# Fitting a minibinder to the loops of L-rhamnose mutarotase

This site on L-rhamnose mutarotase mixed two kinds of chemistry. Prolines and leucines offered small nonpolar patches, while glutamines, a lysine and exposed loop backbone carried polar groups that are costly to bury without a partner. A 72-residue minibinder had to accommodate both.

Target: MKQAFVMQLKPGCEAQYRQRHDEIWPDLVVLLKDYGIADYHIYLQPQTLQLFAHCSVPDNFDGAALKQEAVMQRWWHSMSPLMATLPGSHEPLSIPLQPMFCLE

Starting binder: SAAEAQDRLLEFILALNREDYDEYKATEGRGELKPIDADGNPYTVDEYLEVLREFQQRLEDMLAERRRARAQ

A model of the two together, with the target as the first chain:
Amino acid sequence: MKQAFVMQLKPGCEAQYRQRHDEIWPDLVVLLKDYGIADYHIYLQPQTLQLFAHCSVPDNFDGAALKQEAVMQRWWHSMSPLMATLPGSHEPLSIPLQPMFCLE
Amino acid sequence: SAAEAQDRLLEFILALNREDYDEYKATEGRGELKPIDADGNPYTVDEYLEVLREFQQRLEDMLAERRRARAQ
């Protein structure tokens, strides 16, 4: 299944955001793959600083359990200074996108 | 309702950006984050405060345009 969502980068954080992903933790990569996340892509709209992401997840994907993983929580904490988060949380502010078309 | 929900989230991001401005100014840039430009050079405090002001204005303009489009 495809998932897509939009997040918000803070101004002046573009290079740091890119560098953090260039240096993504091996433990995080293993965790995401263990949950079946594949084809994970993030794009920056440079005028709005919106981060558009999409990925594939399995039919049995347990996103709620992933959010509780210690590695996921530590990654979000490390990234939270670079981007908008929910109040009282390190989790990125994220707007799910509605699928509108798929060319198979 | 989805469009109204997105506008409320945009207003929330505007509020967060104002909070960042206030904190960065109050700490004189000594916080956890030290923003860098595309060439890897750190912003001065005044330079980053101006970046935050410009970002605020861009978000306000986006929100105003979205509201005008819906009023059509």

All structures and binding changes here were computed, and none was observed experimentally. Each variant was built on the baseline, the best design up to that point, and compared with it.

## 1. F55Y

Binder F55, in helix 2, rested against target P11, T48 and L49. With F55Y introduced, predicted affinity fell sharply. No reliable pose emerged, so perhaps this background could not accommodate the added hydroxyl.

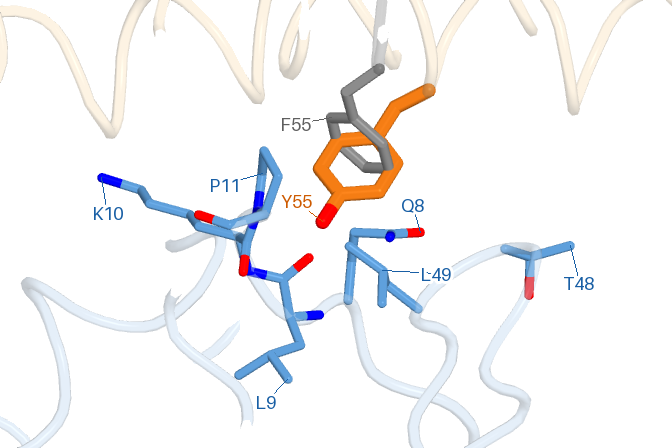
F55Y overlaid on the earlier pose near target Q8, P11, T48 and L49, with the old side chain gray, the new orange and target residues blue. Each close-up shows one of several predicted models, with close polar atoms joined by dashes; the discussion ignores those that don't recur across predictions.

## 2. L16I, R58F, M62T

Binder L16, in helix 1, grazed target A84; in helix 2, R58 brushed P46 and Q47, and M62 brushed T48. Relative to the baseline, these replacements made the predicted interaction far weaker. The binder could not be placed confidently, and no single replacement could be blamed.

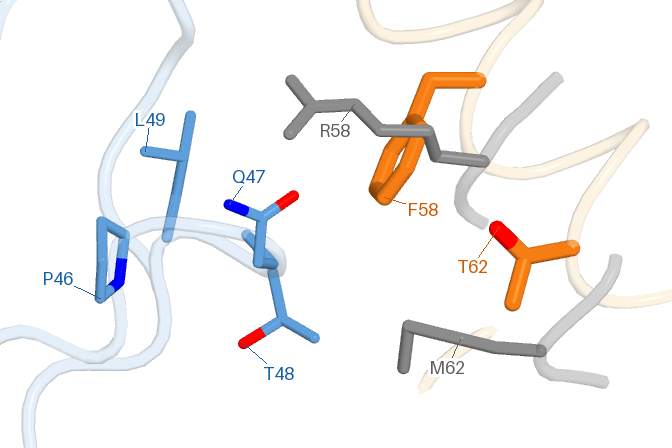
R58F and M62T beside target P46, Q47, T48 and L49.

## 3. F12L, L33A, Y48P

Binder F12 lay against target L93, and loop residue L33 against P81 and L82. Binder Y48 covered target P11 and hydrogen-bonded to its backbone. Predicted binding was greatly diminished, with no dependable pose. Smaller side chains and a proline in helix 2 were all plausible causes.

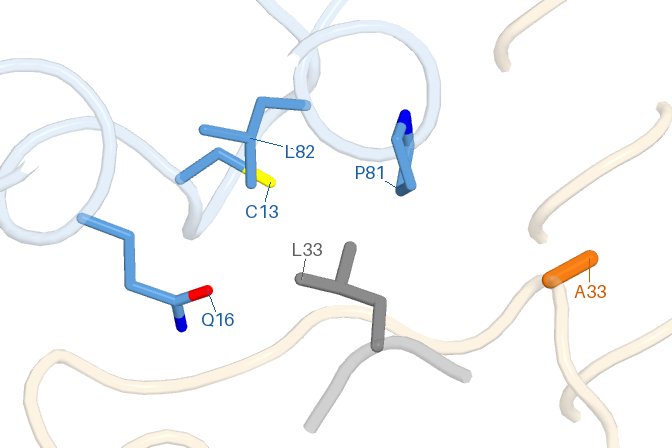
L33A overlaid on the earlier pose near target C13, Q16, P81 and L82.

## 4. L9M, I13A, Y43H

In helix 1, binder L9 skimmed target I95 and I13 pressed on Q8; loop residue Y43 grazed G12. This variant's predicted grip loosened. M9 packed against I95, A13 still met Q8, and H43 made no lasting contact. The pose shifted, parting binder L33 from target P81 and V51 from P11, which may have outweighed the local gain.

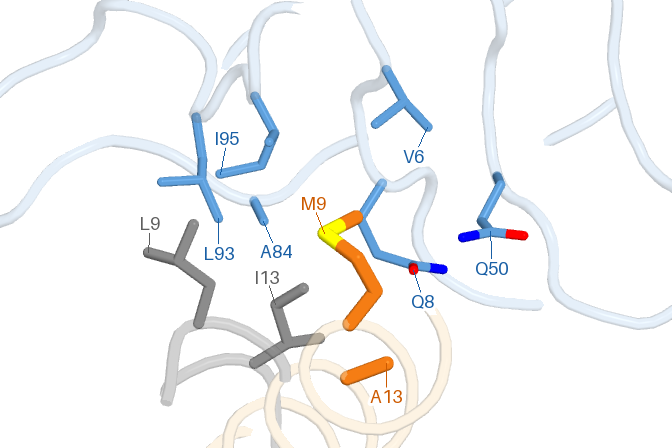
I13A and L9M near target Q8, Q50, L93 and I95.

## 5. L16F, F55Y, R58L

Binder L16 and R58 lightly touched target A84 and P46/Q47 respectively, while F55 sat on P11, T48 and L49. This form was predicted to grip far less tightly, and its placement was uncertain. F55Y had done as much alone, so little could be inferred about its companions.

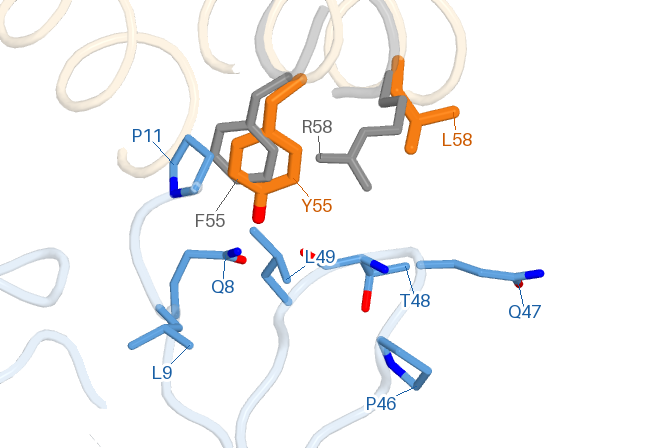
F55Y and R58L overlaid on the earlier pose near target P11 and P46 through L49.

## 6. Y48I

Binder Y48, in helix 2, both packed against target P11 and hydrogen-bonded to its backbone. For Y48I, the modelled interface bound much worse, without a trustworthy pose. Isoleucine lacks the ring and hydroxyl, suggesting that nonpolar bulk alone was insufficient.

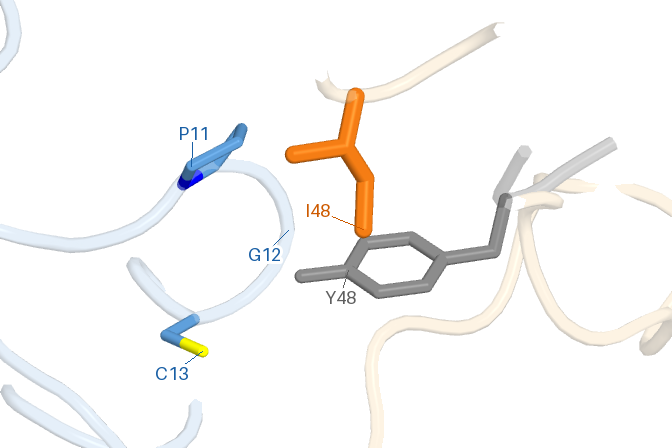
Y48I overlaid on the earlier pose near target P11, G12 and C13.

## 7. N17D

Binder N17, in helix 1, just reached target P11. With N17D introduced, computed affinity dropped steeply and no convincing pose remained. Shape hardly changed, so a charge beside the nonpolar proline ring may have been the trouble.

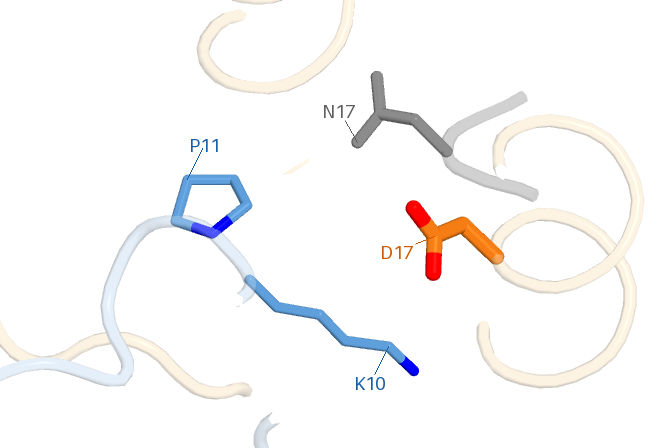
N17D overlaid on the earlier pose near target K10 and P11.

## 8. R58M

Binder R58 made glancing contact with target P46 and Q47. Relative to the baseline, R58M weakened the predicted interaction. Methionine only brushed Q47 and T48. Binder I36 gained a backbone hydrogen bond with target G12 but left Q16, and L33 left P81. This edge may prefer a side chain able to donate hydrogen bonds.

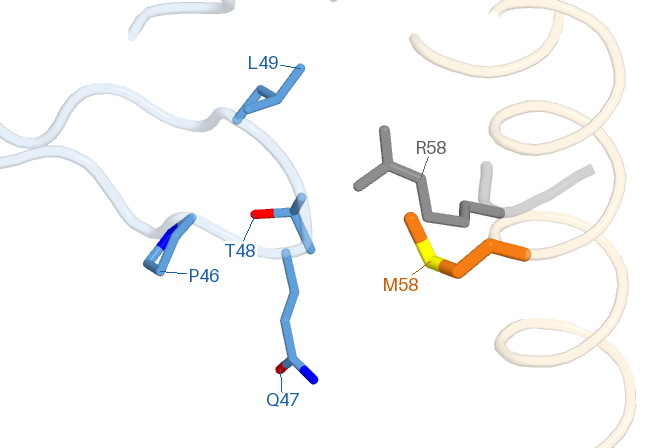
R58M beside target P46, Q47, T48 and L49.

## 9. F55D

Here the ring of binder F55, lying on target P11, T48 and L49, gave way to aspartate. Predicted binding was severely diminished, and the pose became unreliable. A short, charged side chain probably covered this largely nonpolar patch poorly.

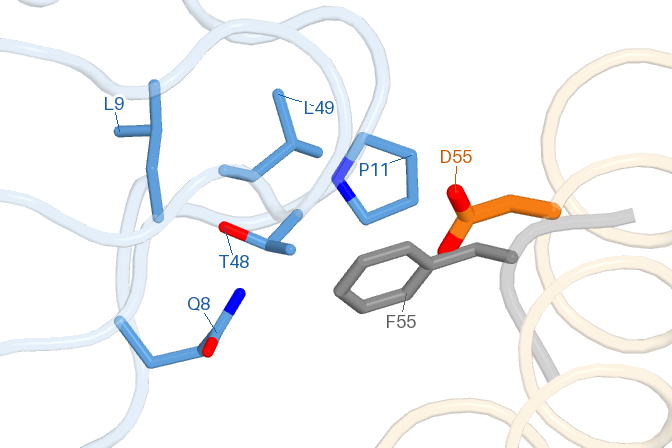
F55D near target Q8, P11, T48 and L49.

## 10. I36T

Binder I36 extended from the loop onto target A15 and Q16. The I36T variant's computed grip loosened drastically, leaving no credible pose. Threonine keeps the branching but is smaller and more polar, so nonpolar coverage probably mattered.

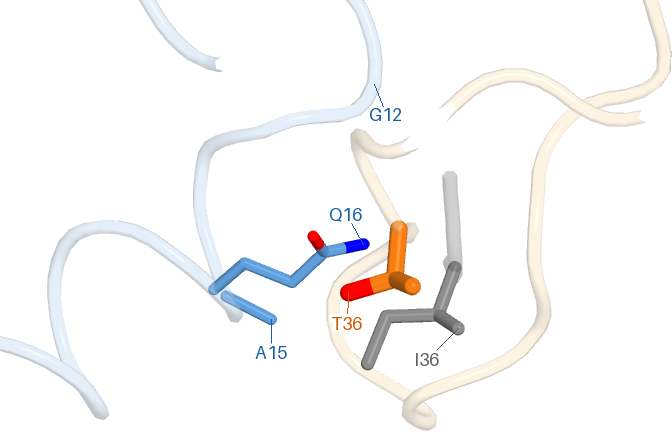
I36T overlaid on the earlier pose near target G12, A15 and Q16.

## 11. L9H

Binder L9 had only marginal contact with target I95. The L9H form was predicted to grip more tightly and became the baseline. Histidine packed against target Q50 and hydrogen-bonded to it, apparently supplying a polar partner that leucine could not.

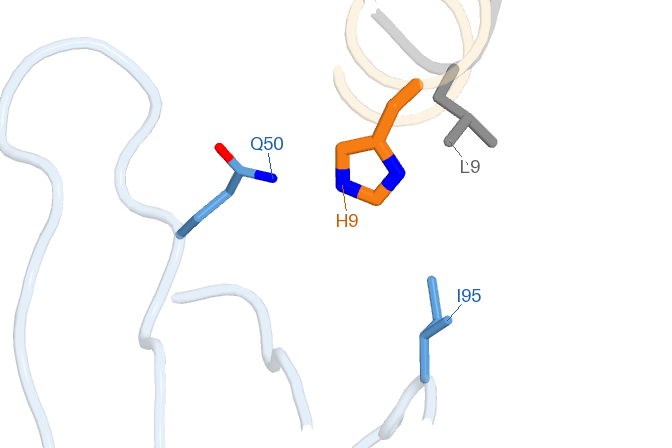
L9H near target Q50 and I95, with the old binder overlaid on the new pose.

## 12. A3D, L52M, F55Y

Binder A3, in helix 1, had no lasting target contact; L52 leaned on target P11, and F55 on P11, T48 and L49. The modelled interface bound better, and all three replacements were carried forward.

Y55 kept the ring's packing and added hydrogen bonds to target Q8 and the T48 backbone. D3 stayed clear, and M52 only grazed P11. Binder H9 lost its packing on Q50, and D20 its salt bridge with target K10. Since F55Y had fared badly earlier, its fit probably depended on H9, M52 or D3, and the gain could not be credited to it alone.

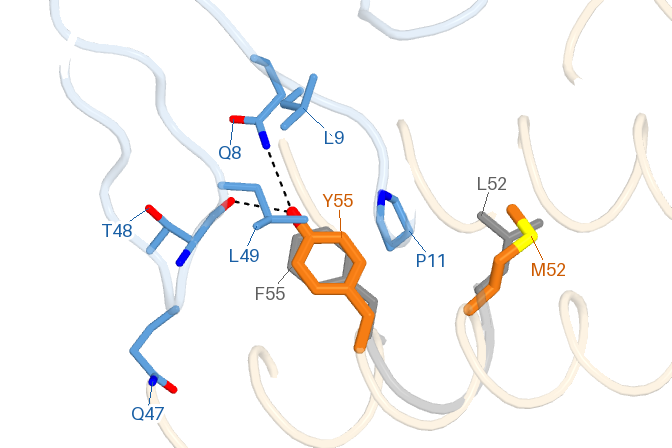
F55Y and L52M near target Q8, P11, T48 and L49.

## 13. N17F

Binder N17 sat at the edge of target P11. With N17F introduced, predicted affinity fell. The ring packed against P11 and L49, and binder I13, D20 and L33 found new contacts. However, I13 left target Q8, and both Y48 and V51 lost their packing on P11. The larger residue seemed to displace established contacts.

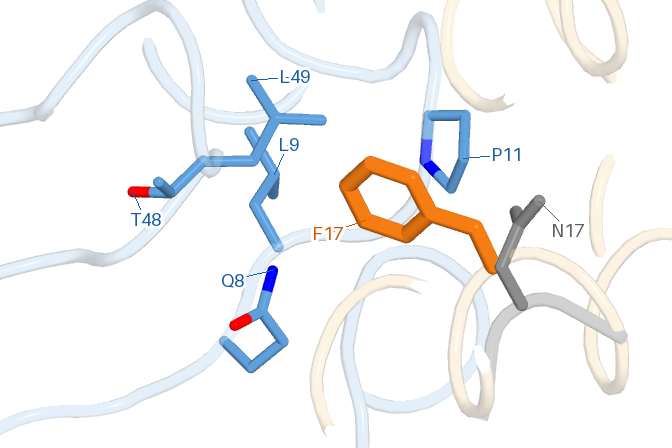
N17F near target Q8, P11, T48 and L49.

## 14. H9Y

Binder H9 hydrogen-bonded to target Q50. Relative to the baseline, H9Y left the predicted interaction about the same, and it was not kept. Tyrosine bonded to Q8 instead and packed against Q50 and I95. Binder D20 traded packing on target K10 for a salt bridge, while L59 left T48 and M62 left Q47. Gains and losses apparently cancelled.

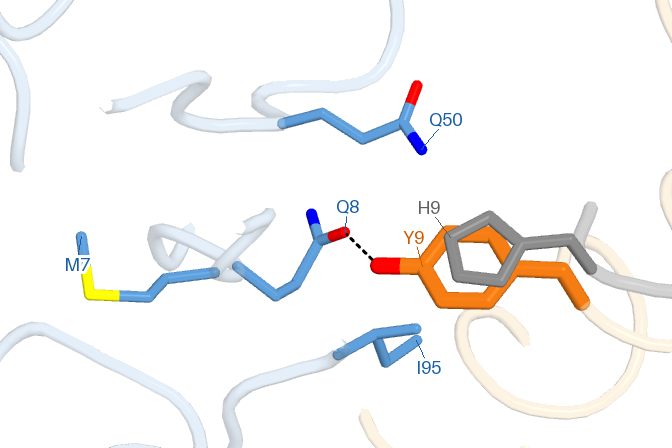
H9Y near target M7, Q8, Q50 and I95.

## 15. Y55G

Here binder Y55, which covered target P11, T48 and L49 and bonded to Q8 and the T48 backbone, became glycine. Predicted binding was greatly diminished, with no secure pose. Removing the side chain presumably emptied this patch and may also have destabilized helix 2.

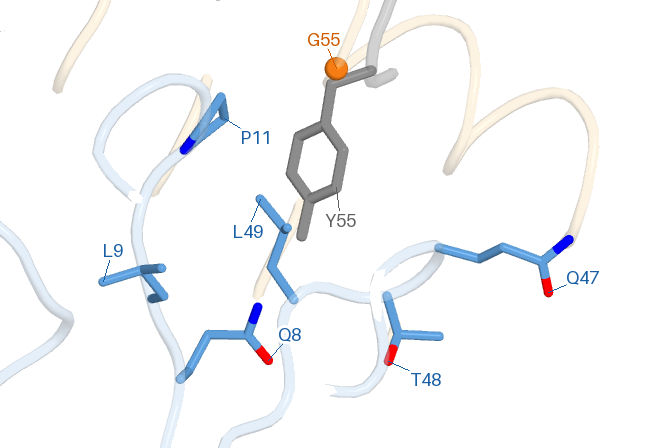
Y55G near target Q8, P11, T48 and L49.

## 16. H9E

Binder H9 still held its hydrogen bond to target Q50. The H9E variant's predicted grip tightened, making it the baseline. Glutamate bonded to the same glutamine. A carboxylate may accept a bond from the amide more strongly, though the contacts alone did not explain the gain.

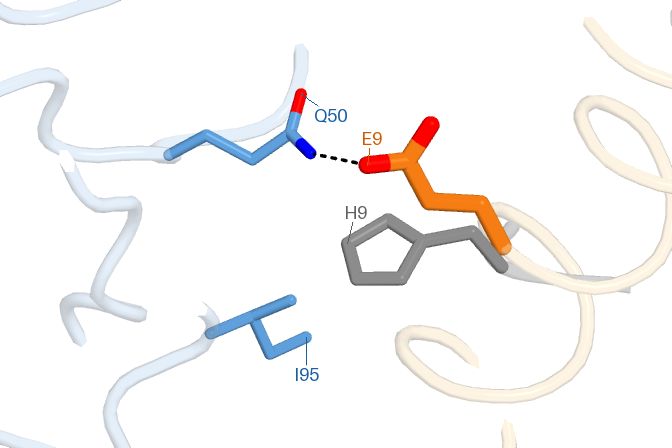
H9E beside target Q50 and I95.

## 17. E19R

Binder E19, in helix 1, had no persistent target contact. The E19R form was predicted to grip about as tightly and was not adopted. Arginine also stayed clear, which probably explains why reversing the charge mattered so little.

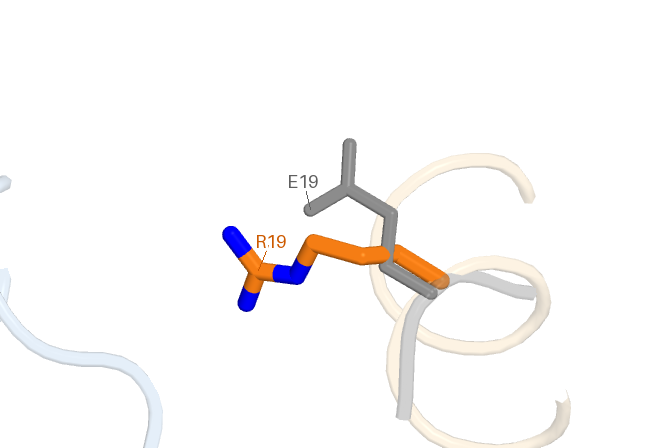
E19R, with no target residue close enough to draw.

## 18. E32F

In the baseline, binder loop residue E32 rested against target P81. For E32F, the modelled interface bound far worse, so glutamate stayed. Phenylalanine made no lasting target contact, and binder D20 exchanged packing on target K10 for a salt bridge. Losing P81 may have contributed, but hardly explained so large a drop.

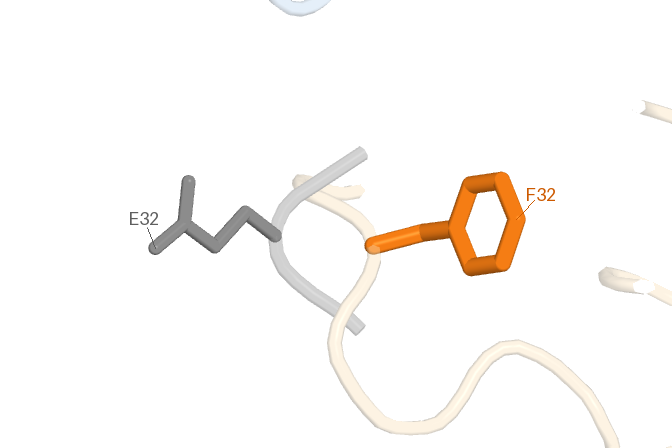
E32F, with the old binder overlaid on the new pose and no target residue close enough to draw.

## What the predictions favored

The best design was variant 16, carrying A3D, L9E, L52M and F55Y, with a confidently modelled interface and far better predicted binding than the start.

Final binder: SADEAQDRELEFILALNREDYDEYKATEGRGELKPIDADGNPYTVDEYLEVMREYQQRLEDMLAERRRARAQ

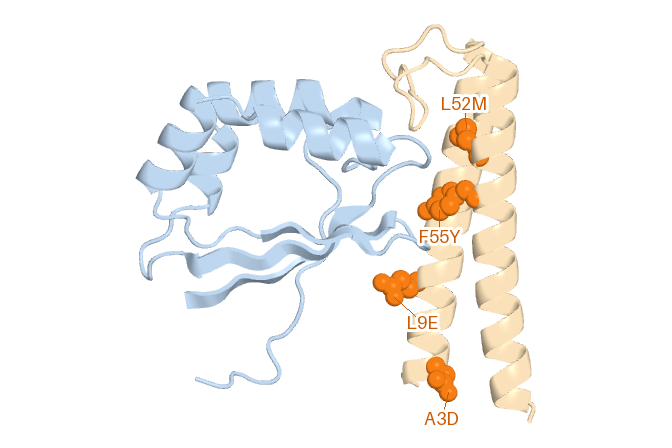
The final complex, with the target pale blue, the binder pale orange and side chains differing from the start as orange spheres.

The predictions favored surrounding target P11 with binder V51, a tyrosine at 48 bonding to its backbone, and an aromatic ring at 55. Tyrosine at 55 also bonded to target Q8 and T48, but suited only the background containing the other retained replacements. Binder position 9 favored a hydrogen-bonding side chain, with glutamate facing target Q50 the best tried.

Around these, binder F12 covered target L93, I13 met Q8 and Q50, and D20 met K10. In the binder's loop, E32 and L33 rested on target P81, while I36 and the K34 backbone held Q16. Binder R58 bonded to the backbone of target Q47, with L59 and M62 packing on T48.

The predictions argued against shrinking or charging binder position 55, isoleucine at 48, threonine at 36, methionine at 58, phenylalanine at 32, and aspartate or phenylalanine at 17.